A helical surface that mixes aromatic and small nonpolar side chains with charged ones poses a double problem: a binder must cover the greasy parts without stranding a charge. The target here, the CRISPR system Cms protein Csm2 from Eubacteriales, offered such a surface to a nanobody. Every structure and outcome below was computed, and none was measured.

Target sequence: MKLTEENYVEIAEQVIKKLHEEKNQKGQPIGIVTTSKIRNLLSMTANIYNDVVNTKSEHLSNEVIGRINYLKLRFVYEAGREQKVKRLVETAQILQCLDAIKGSRSQYILFSRYMEALVAYRKFYEKDE

Starting nanobody: QVQLVESGGGSVQPGESLRLSCQASGRLSRFLHMAWYRQAPGKQRELVARILFSGGTEYGDSAWGRFTISRDNTRNTVYLQMTSLNVEDTAVYYCNGLYLYRGSKKPSESYWGRGTQVTVSS

Computed backbone of the complex, before any changes:
Amino acid sequence: MKLTEENYVEIAEQVIKKLHEEKNQKGQPIGIVTTSKIRNLLSMTANIYNDVVNTKSEHLSNEVIGRINYLKLRFVYEAGREQKVKRLVETAQILQCLDAIKGSRSQYILFSRYMEALVAYRKFYEKDE
Amino acid sequence: QVQLVESGGGSVQPGESLRLSCQASGRLSRFLHMAWYRQAPGKQRELVARILFSGGTEYGDSAWGRFTISRDNTRNTVYLQMTSLNVEDTAVYYCNGLYLYRGSKKPSESYWGRGTQVTVSS
């Protein structure tokens, strides 16, 4: 999935709404990952984000591209450890978004903003449970 | 509905410091990011600093190393601490925020303050 300046906020809300509304086979809400967990997932992007925003070139270095590829593996690992993380990663198409970056500075920044929006909308729909 | 109000501008001499404040009429948690922009006479508006929902920060080239953006969520206020000011920092400084709506056809909206003048002259 390729994010744009015009679509990423709307997509993020649609993802969170879908996760919030999903129920298991018994009709019970499945729920979204906790605020703490989703912030931990967001923090995985932080080091790369800082380097990317301080770069002027639209084409990212091979070193940064390699770090983005490793970030993808970290999301796969976290999705394998916790079912709610898997639901988030799949519904938000996080791996597809990462693949669409293709070494583009602007696309990584949009991906980071998309992750921020997911956290923000999770807070909007959050229950204290 | 959403208002951003800047304060703290004024006249100073080169080498001095100023702190700008931007007060939001609502909770800062409703904004995906907040930012300071500036526009000097005859120049295009440029990013000075941005603070993200998560707390991450970005700085424009002219601000790097001299300015610091921060926020106080309990006061719904964003700050720009400016140090080592020079005449080229003379500009109107604008507060900006990307507000997130819930369940709206318009998912977000960019709001701007009216600006605060910073003048650096010997």

Numbering runs sequentially along each chain, not by an antibody scheme. Edits are always in the binder, and the residues they touch are the target's. The baseline was the best design so far, initially the starting nanobody.

The first mutant combined L32→D in CDR1, E58→V in CDR2 and G103→H in CDR3. L32 had packed against Y8, E116 and A117, E58 had hydrogen-bonded to Y49 and paired with R113, and the G103 backbone had bonded to E13. The change seemed to hurt predicted binding badly. No reliable pose emerged. A carboxylate near E116 and a lost salt bridge were both plausible causes.

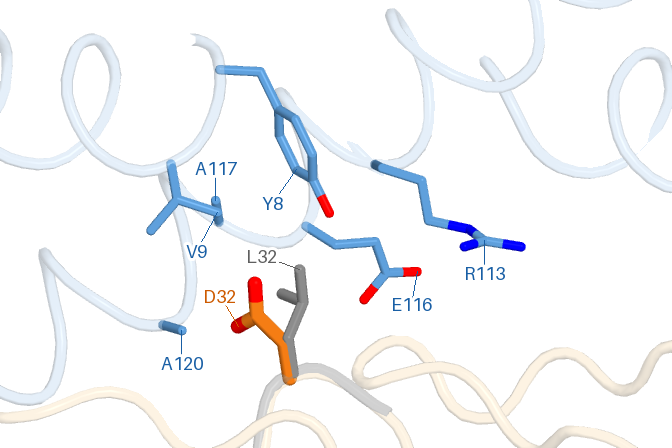
L32→D laid onto the baseline pose near Y8, E116 and A117, with the old side chain gray, the new one orange and target residues blue. These views use one predicted model apiece and draw its polar contacts as dashes; the discussion ignores those that don't recur across predictions.

R102→F replaced a CDR3 arginine that bonded to the F124 backbone and lay against Y125. Compared with the baseline, it produced looser predicted binding. The phenylalanine touched both target rings, but the hydrogen bond went and the binder's L100 left V9. Nonpolar contact here apparently did not repay those losses.

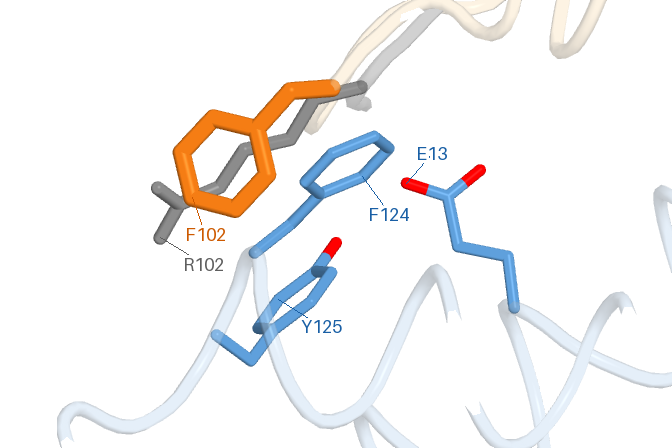
R102→F with the target's E13, F124 and Y125.

After Y101→W, at a CDR3 position that met Y121 through a backbone hydrogen bond, the binder was predicted to hold on more loosely. That bond survived, so the contacts did not explain the decline.

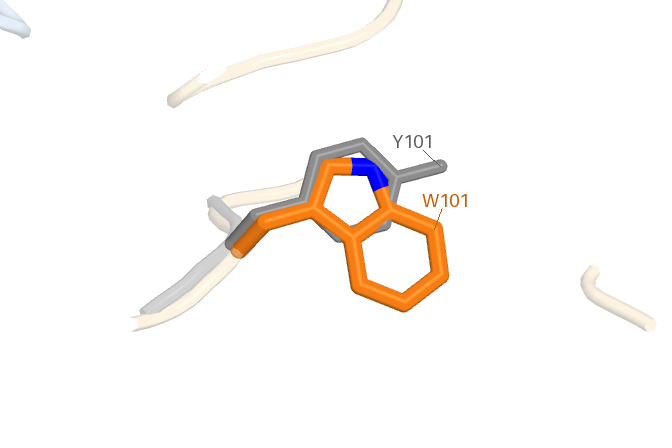
Y101→W, with no target residue close enough to be drawn.

Next came L52→F in CDR2, with Y101→R and R102→S. L52 had rested on Y49 and E116, Y101 had bonded to Y121, and R102 had engaged F124 and Y125. By prediction, this mutant probably bound better, and it became the baseline. F52 added R113 to its contacts, R101 kept the backbone bond, and S102 only grazed the target. The binder's F53 also gained K123 and F124. Fuller CDR2 packing may have helped, though no edit was isolated.

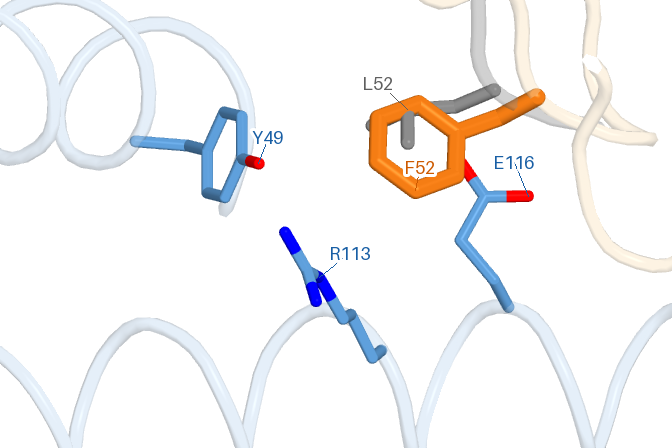
L52→F with the target's Y49, R113 and E116.

F53→W, S54→D and S102→G altered the ring lying on V119, A120, K123 and F124, the serine hydrogen-bonded to E116, and the lightly engaged CDR3 serine. The combination appeared to harm computed binding severely. It could not be placed with confidence. Aspartate facing E116 would invite repulsion, and tryptophan may have been too bulky.

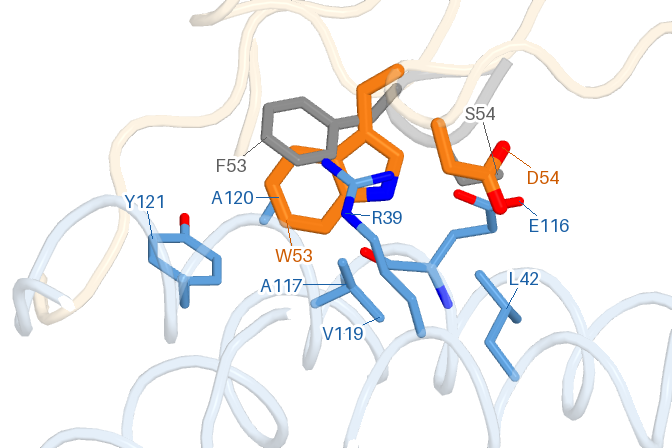
F53→W and S54→D laid onto the baseline pose near R39, E116, V119 and A120.

S54→Y alone changed the residue that held E116 through both backbone and side chain. It gave far looser predicted binding than the baseline. Tyrosine reached R39, L42 and V119 but lost both bonds, while the binder's F53 left K123 and F124 and its E58 stopped bonding to Y49. The ring probably displaced the loop.

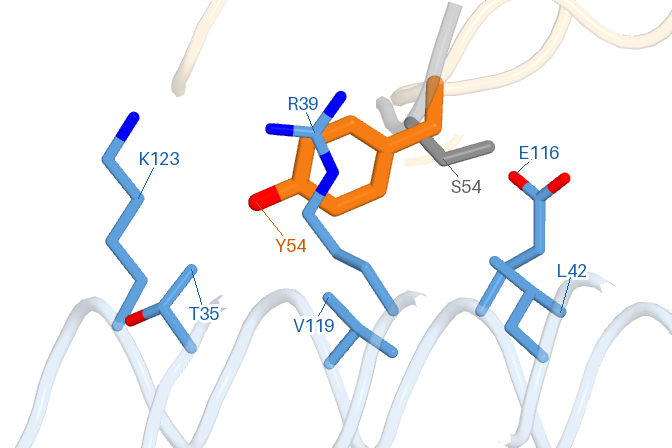
S54→Y with the target's R39, L42, E116 and V119.

F53→V, S54→T and G103→Q changed the ring on the V119–F124 patch, the E116 partner and the glycine bonded to E13. Afterwards the modelled grip was much weaker. The new valine merely brushed E116, threonine kept the side-chain bond but not the backbone one, and glutamine retained E13 while adding Y125. Uncovering the patch was a likely cost.

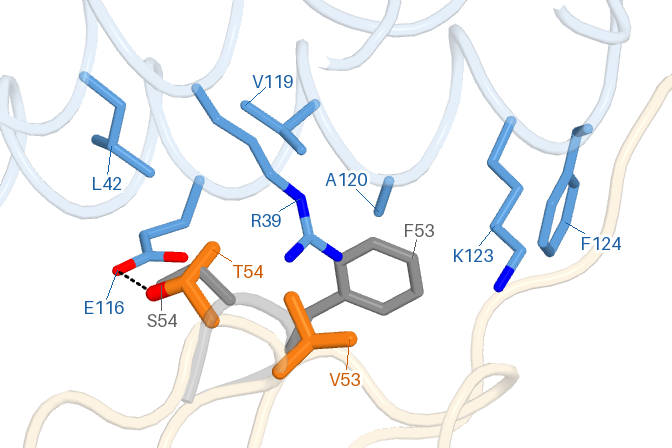
F53→V and S54→T with the target's L42, E116, V119, A120 and F124.

Another mutant carried R50→T, F52→W and P107→I. R50 in CDR2 had sat near the like-charged R113, F52 on Y49, R113 and E116, and P107 in CDR3 on V9 and E10, with a backbone bond to Y121. Relative to the baseline, it was predicted to bind far worse. No trustworthy pose resulted. Any relief of repulsion was perhaps outweighed by a larger ring or a loop deprived of proline's rigidity.

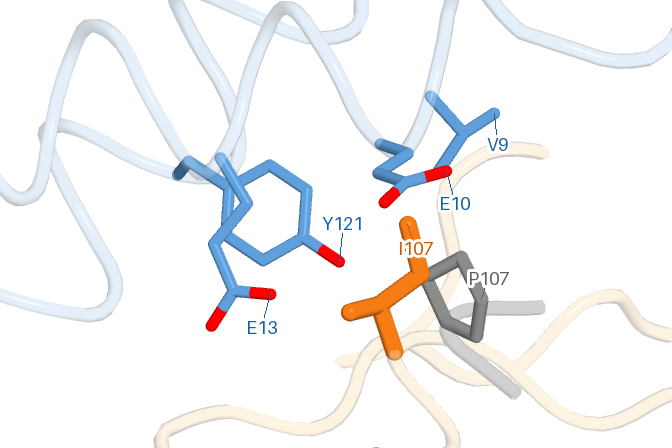
P107→I with the target's V9, E10, E13 and Y121.

S54→Q put a longer polar side chain in place of the serine bonded to E116. The change seemed to damage predicted binding heavily. Glutamine bonded to R39 and packed against L42, E116 and V119, but the hydrogen bonds to E116 vanished and the binder's F53 lost F124. Polarity apparently needed the right reach.

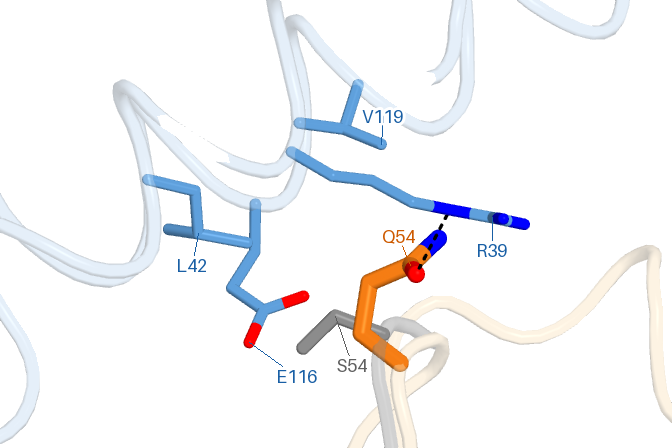
S54→Q with the target's R39, L42, E116 and V119.

R101→Y, S102→Y and P107→Y brought three rings into CDR3, where R101 and P107 had bonded to Y121, P107 had covered V9 and E10, and S102 had made only glancing contact. They yielded looser computed binding. Both backbone bonds persisted and Y102 lay on F124 and Y125, but Y107 exchanged V9 for E13 and the binder's F53 lost F124. The added bulk may have shifted the interface.

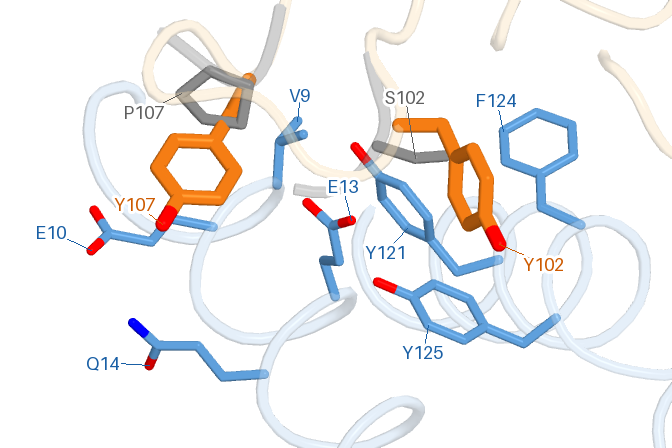
P107→Y and S102→Y with the target's V9, E10, E13, F124 and Y125.

L32→Y, S104→R and S108→N replaced the leucine against Y8, E116 and A117, a CDR3 serine skimming E13, and another resting on V9. After these edits the binder was expected to hold on far more loosely. Its pose was too uncertain to interpret, though tyrosine might have overfilled the leucine's space.

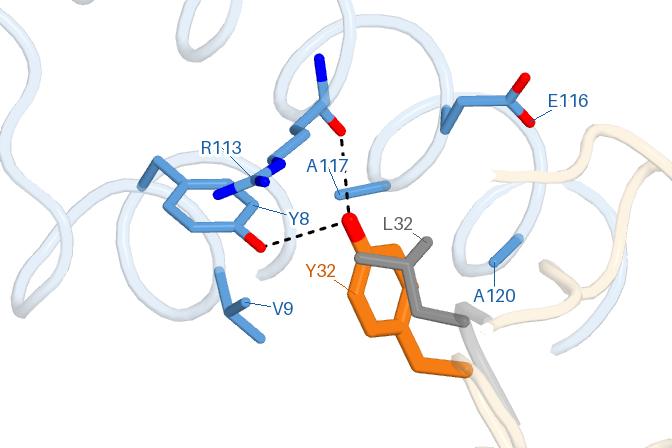
L32→Y with the target's Y8, E116 and A117.

S102→N changed only the serine that grazed E13, Y121, F124 and Y125. This mutant probably bound better, according to the prediction, and became the baseline. Asparagine settled against Y125 without a new hydrogen bond. A modest polar side chain may have supplied contact without disturbing its neighbors.

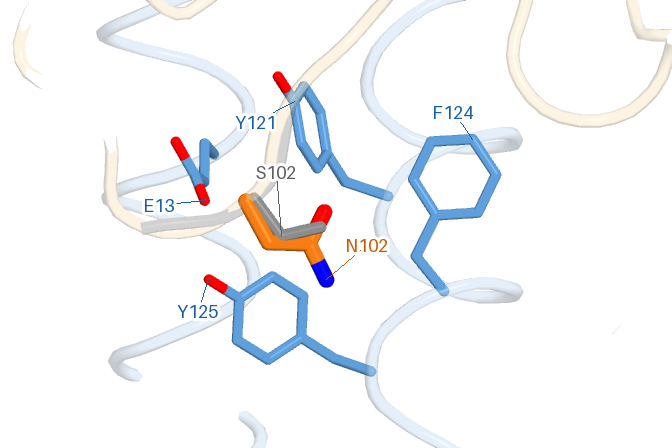
S102→N with the target's E13, Y121, F124 and Y125.

S54→Q was then made on this baseline, again replacing the serine bonded to E116. The edit seemed to hurt predicted binding, though less sharply than before. Glutamine bonded to R39 and touched L42 and V119 but abandoned E116, suggesting again that R39 was a poor substitute.

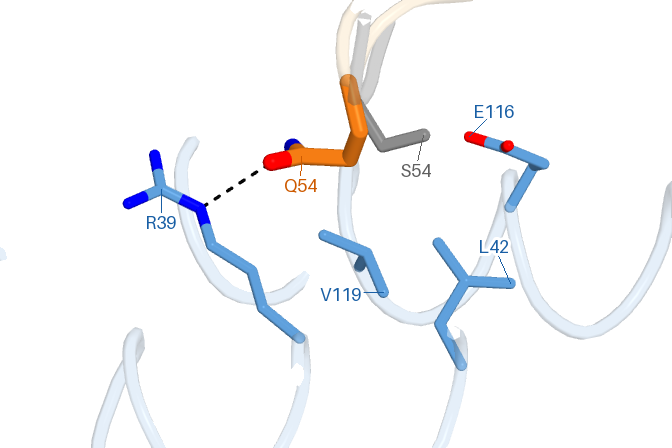
S54→Q with the target's R39, L42, E116 and V119.

F52→L, F53→Y and R101→K altered the ring on Y49, R113 and E116, the ring on the V119–F124 patch, and a backbone partner of Y121. Together they produced much looser modelled binding. Lysine kept the bond, but leucine lost R113, tyrosine lost K123 and F124, and the binder's L100 left V9. Thinner CDR2 packing was a plausible cause.

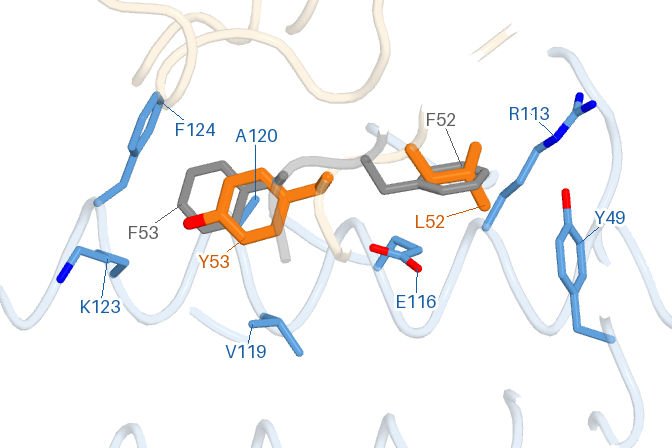
F53→Y and F52→L with the target's Y49, R113, V119, A120 and F124.

F53→W, now alone, enlarged the ring on V119, A120, K123 and F124. The binder was predicted to hold on far less tightly. Tryptophan gained R39 but lost F124; the binder's F52 also left Y49, and its L100 and P107 left V9. The larger ring seemingly tilted the whole nanobody.

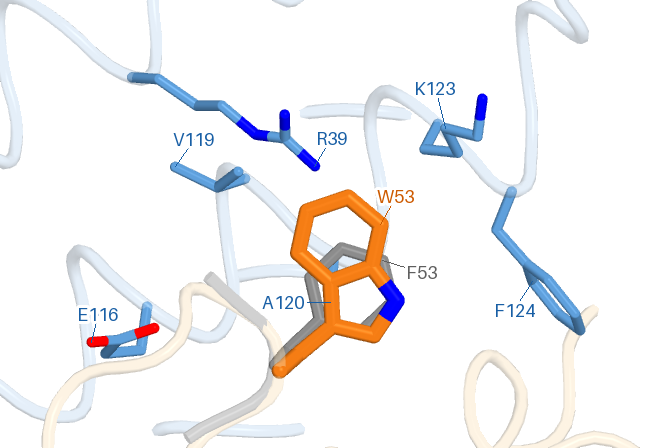
F53→W with the target's R39, V119, A120, K123 and F124.

L98→Y, N102→V and G103→K changed CDR3 residues that had respectively brushed Y8, rested on Y125 and bonded to E13. Against the baseline, expected binding was far worse. Y98 reached V9, V102 touched Y121, F124 and Y125, and K103 kept the E13 bond and added Y125. However, the binder's L100 and P107 lost V9 and its F53 lost F124, so new contacts may have displaced more valuable ones.

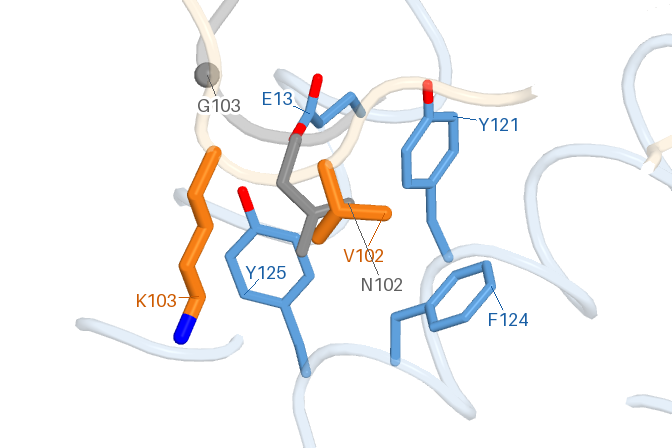
N102→V and G103→K with the target's E13, Y121, F124 and Y125.

F53→L exchanged the ring on the V119–F124 patch for a branched aliphatic group. This appeared to hurt computed binding greatly. Leucine retained only A120, and the binder's L100 lost V9. Hydrophobicity without the ring's length and flat face was apparently insufficient.

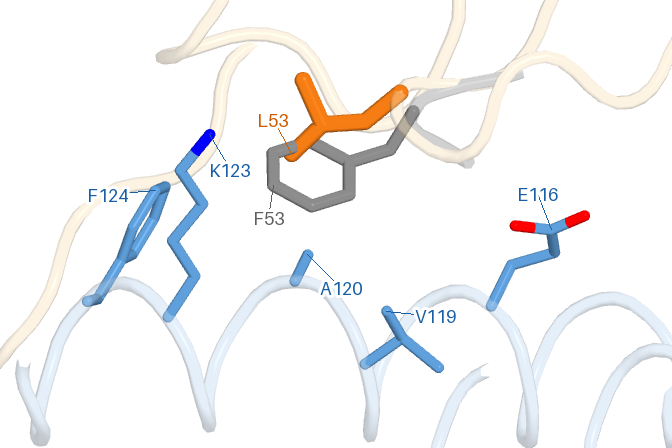
F53→L with the target's V119, A120, K123 and F124.

F52→W, S54→T and N102→L replaced the ring on Y49, R113 and E116, the serine bonded to E116, and the asparagine on Y125. They produced far looser predicted binding. Threonine kept both bonds and leucine spread over Y121, F124 and Y125, but tryptophan lost Y49 and the binder's E58 lost its salt bridge to R113. Disruption around those two target residues was a possible cause, though the edits were not separated.

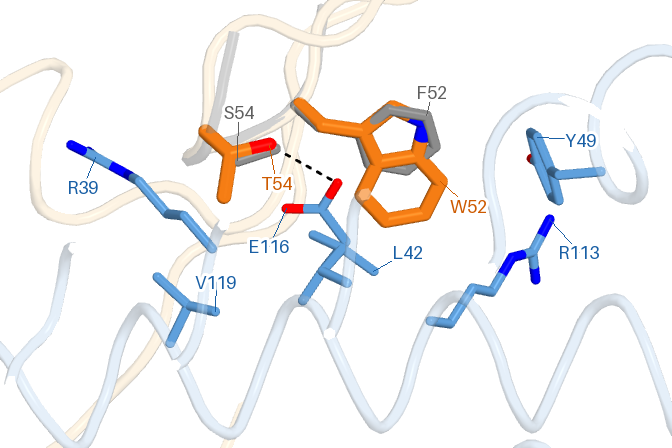
S54→T and F52→W with the target's L42, Y49, R113 and E116.

The best design overall carried L52→F, Y101→R and R102→N, the last by way of serine. It had a confidently modelled interface and was predicted to bind better than the start.

Final nanobody: QVQLVESGGGSVQPGESLRLSCQASGRLSRFLHMAWYRQAPGKQRELVARIFFSGGTEYGDSAWGRFTISRDNTRNTVYLQMTSLNVEDTAVYYCNGLYLRNGSKKPSESYWGRGTQVTVSS

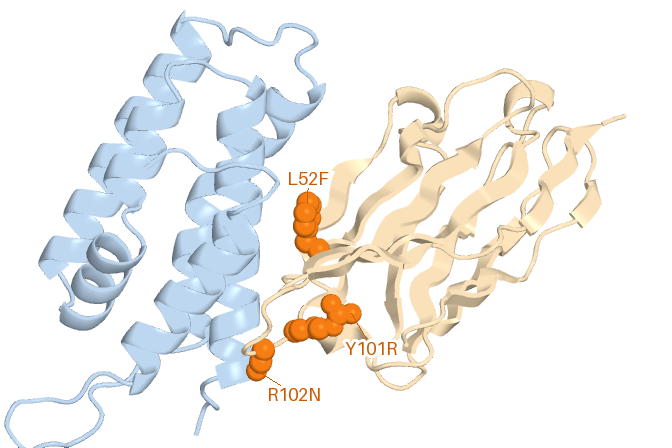
The final complex, with the target pale blue, the binder pale orange and side chains that differ from the start as orange spheres.

The predictions favored a closely fitted CDR2. Binder position 53 wanted phenylalanine across the target's V119, A120, K123 and F124, with both tryptophan and leucine faring much worse. Position 54 wanted a small hydroxyl side chain bonded to E116, best supplied by serine. Phenylalanine at 52 covered Y49, R113 and E116, although it was never tested alone. The binder's L32 packing and E58 salt bridge remained in the best design, but their importance was not isolated.

In CDR3, the predictions favored a modest polar residue at 102, with asparagine against Y125. They also supported preserving the backbone bonds from 101 and 107 to Y121 and from 103 to E13, along with the packing of the binder's L100 and P107 on V9. The changes to avoid were tryptophan at 53 or 101, long side chains at 54, phenylalanine at 102, and new contacts bought at the expense of established ones on the target's V9, E116 and F124.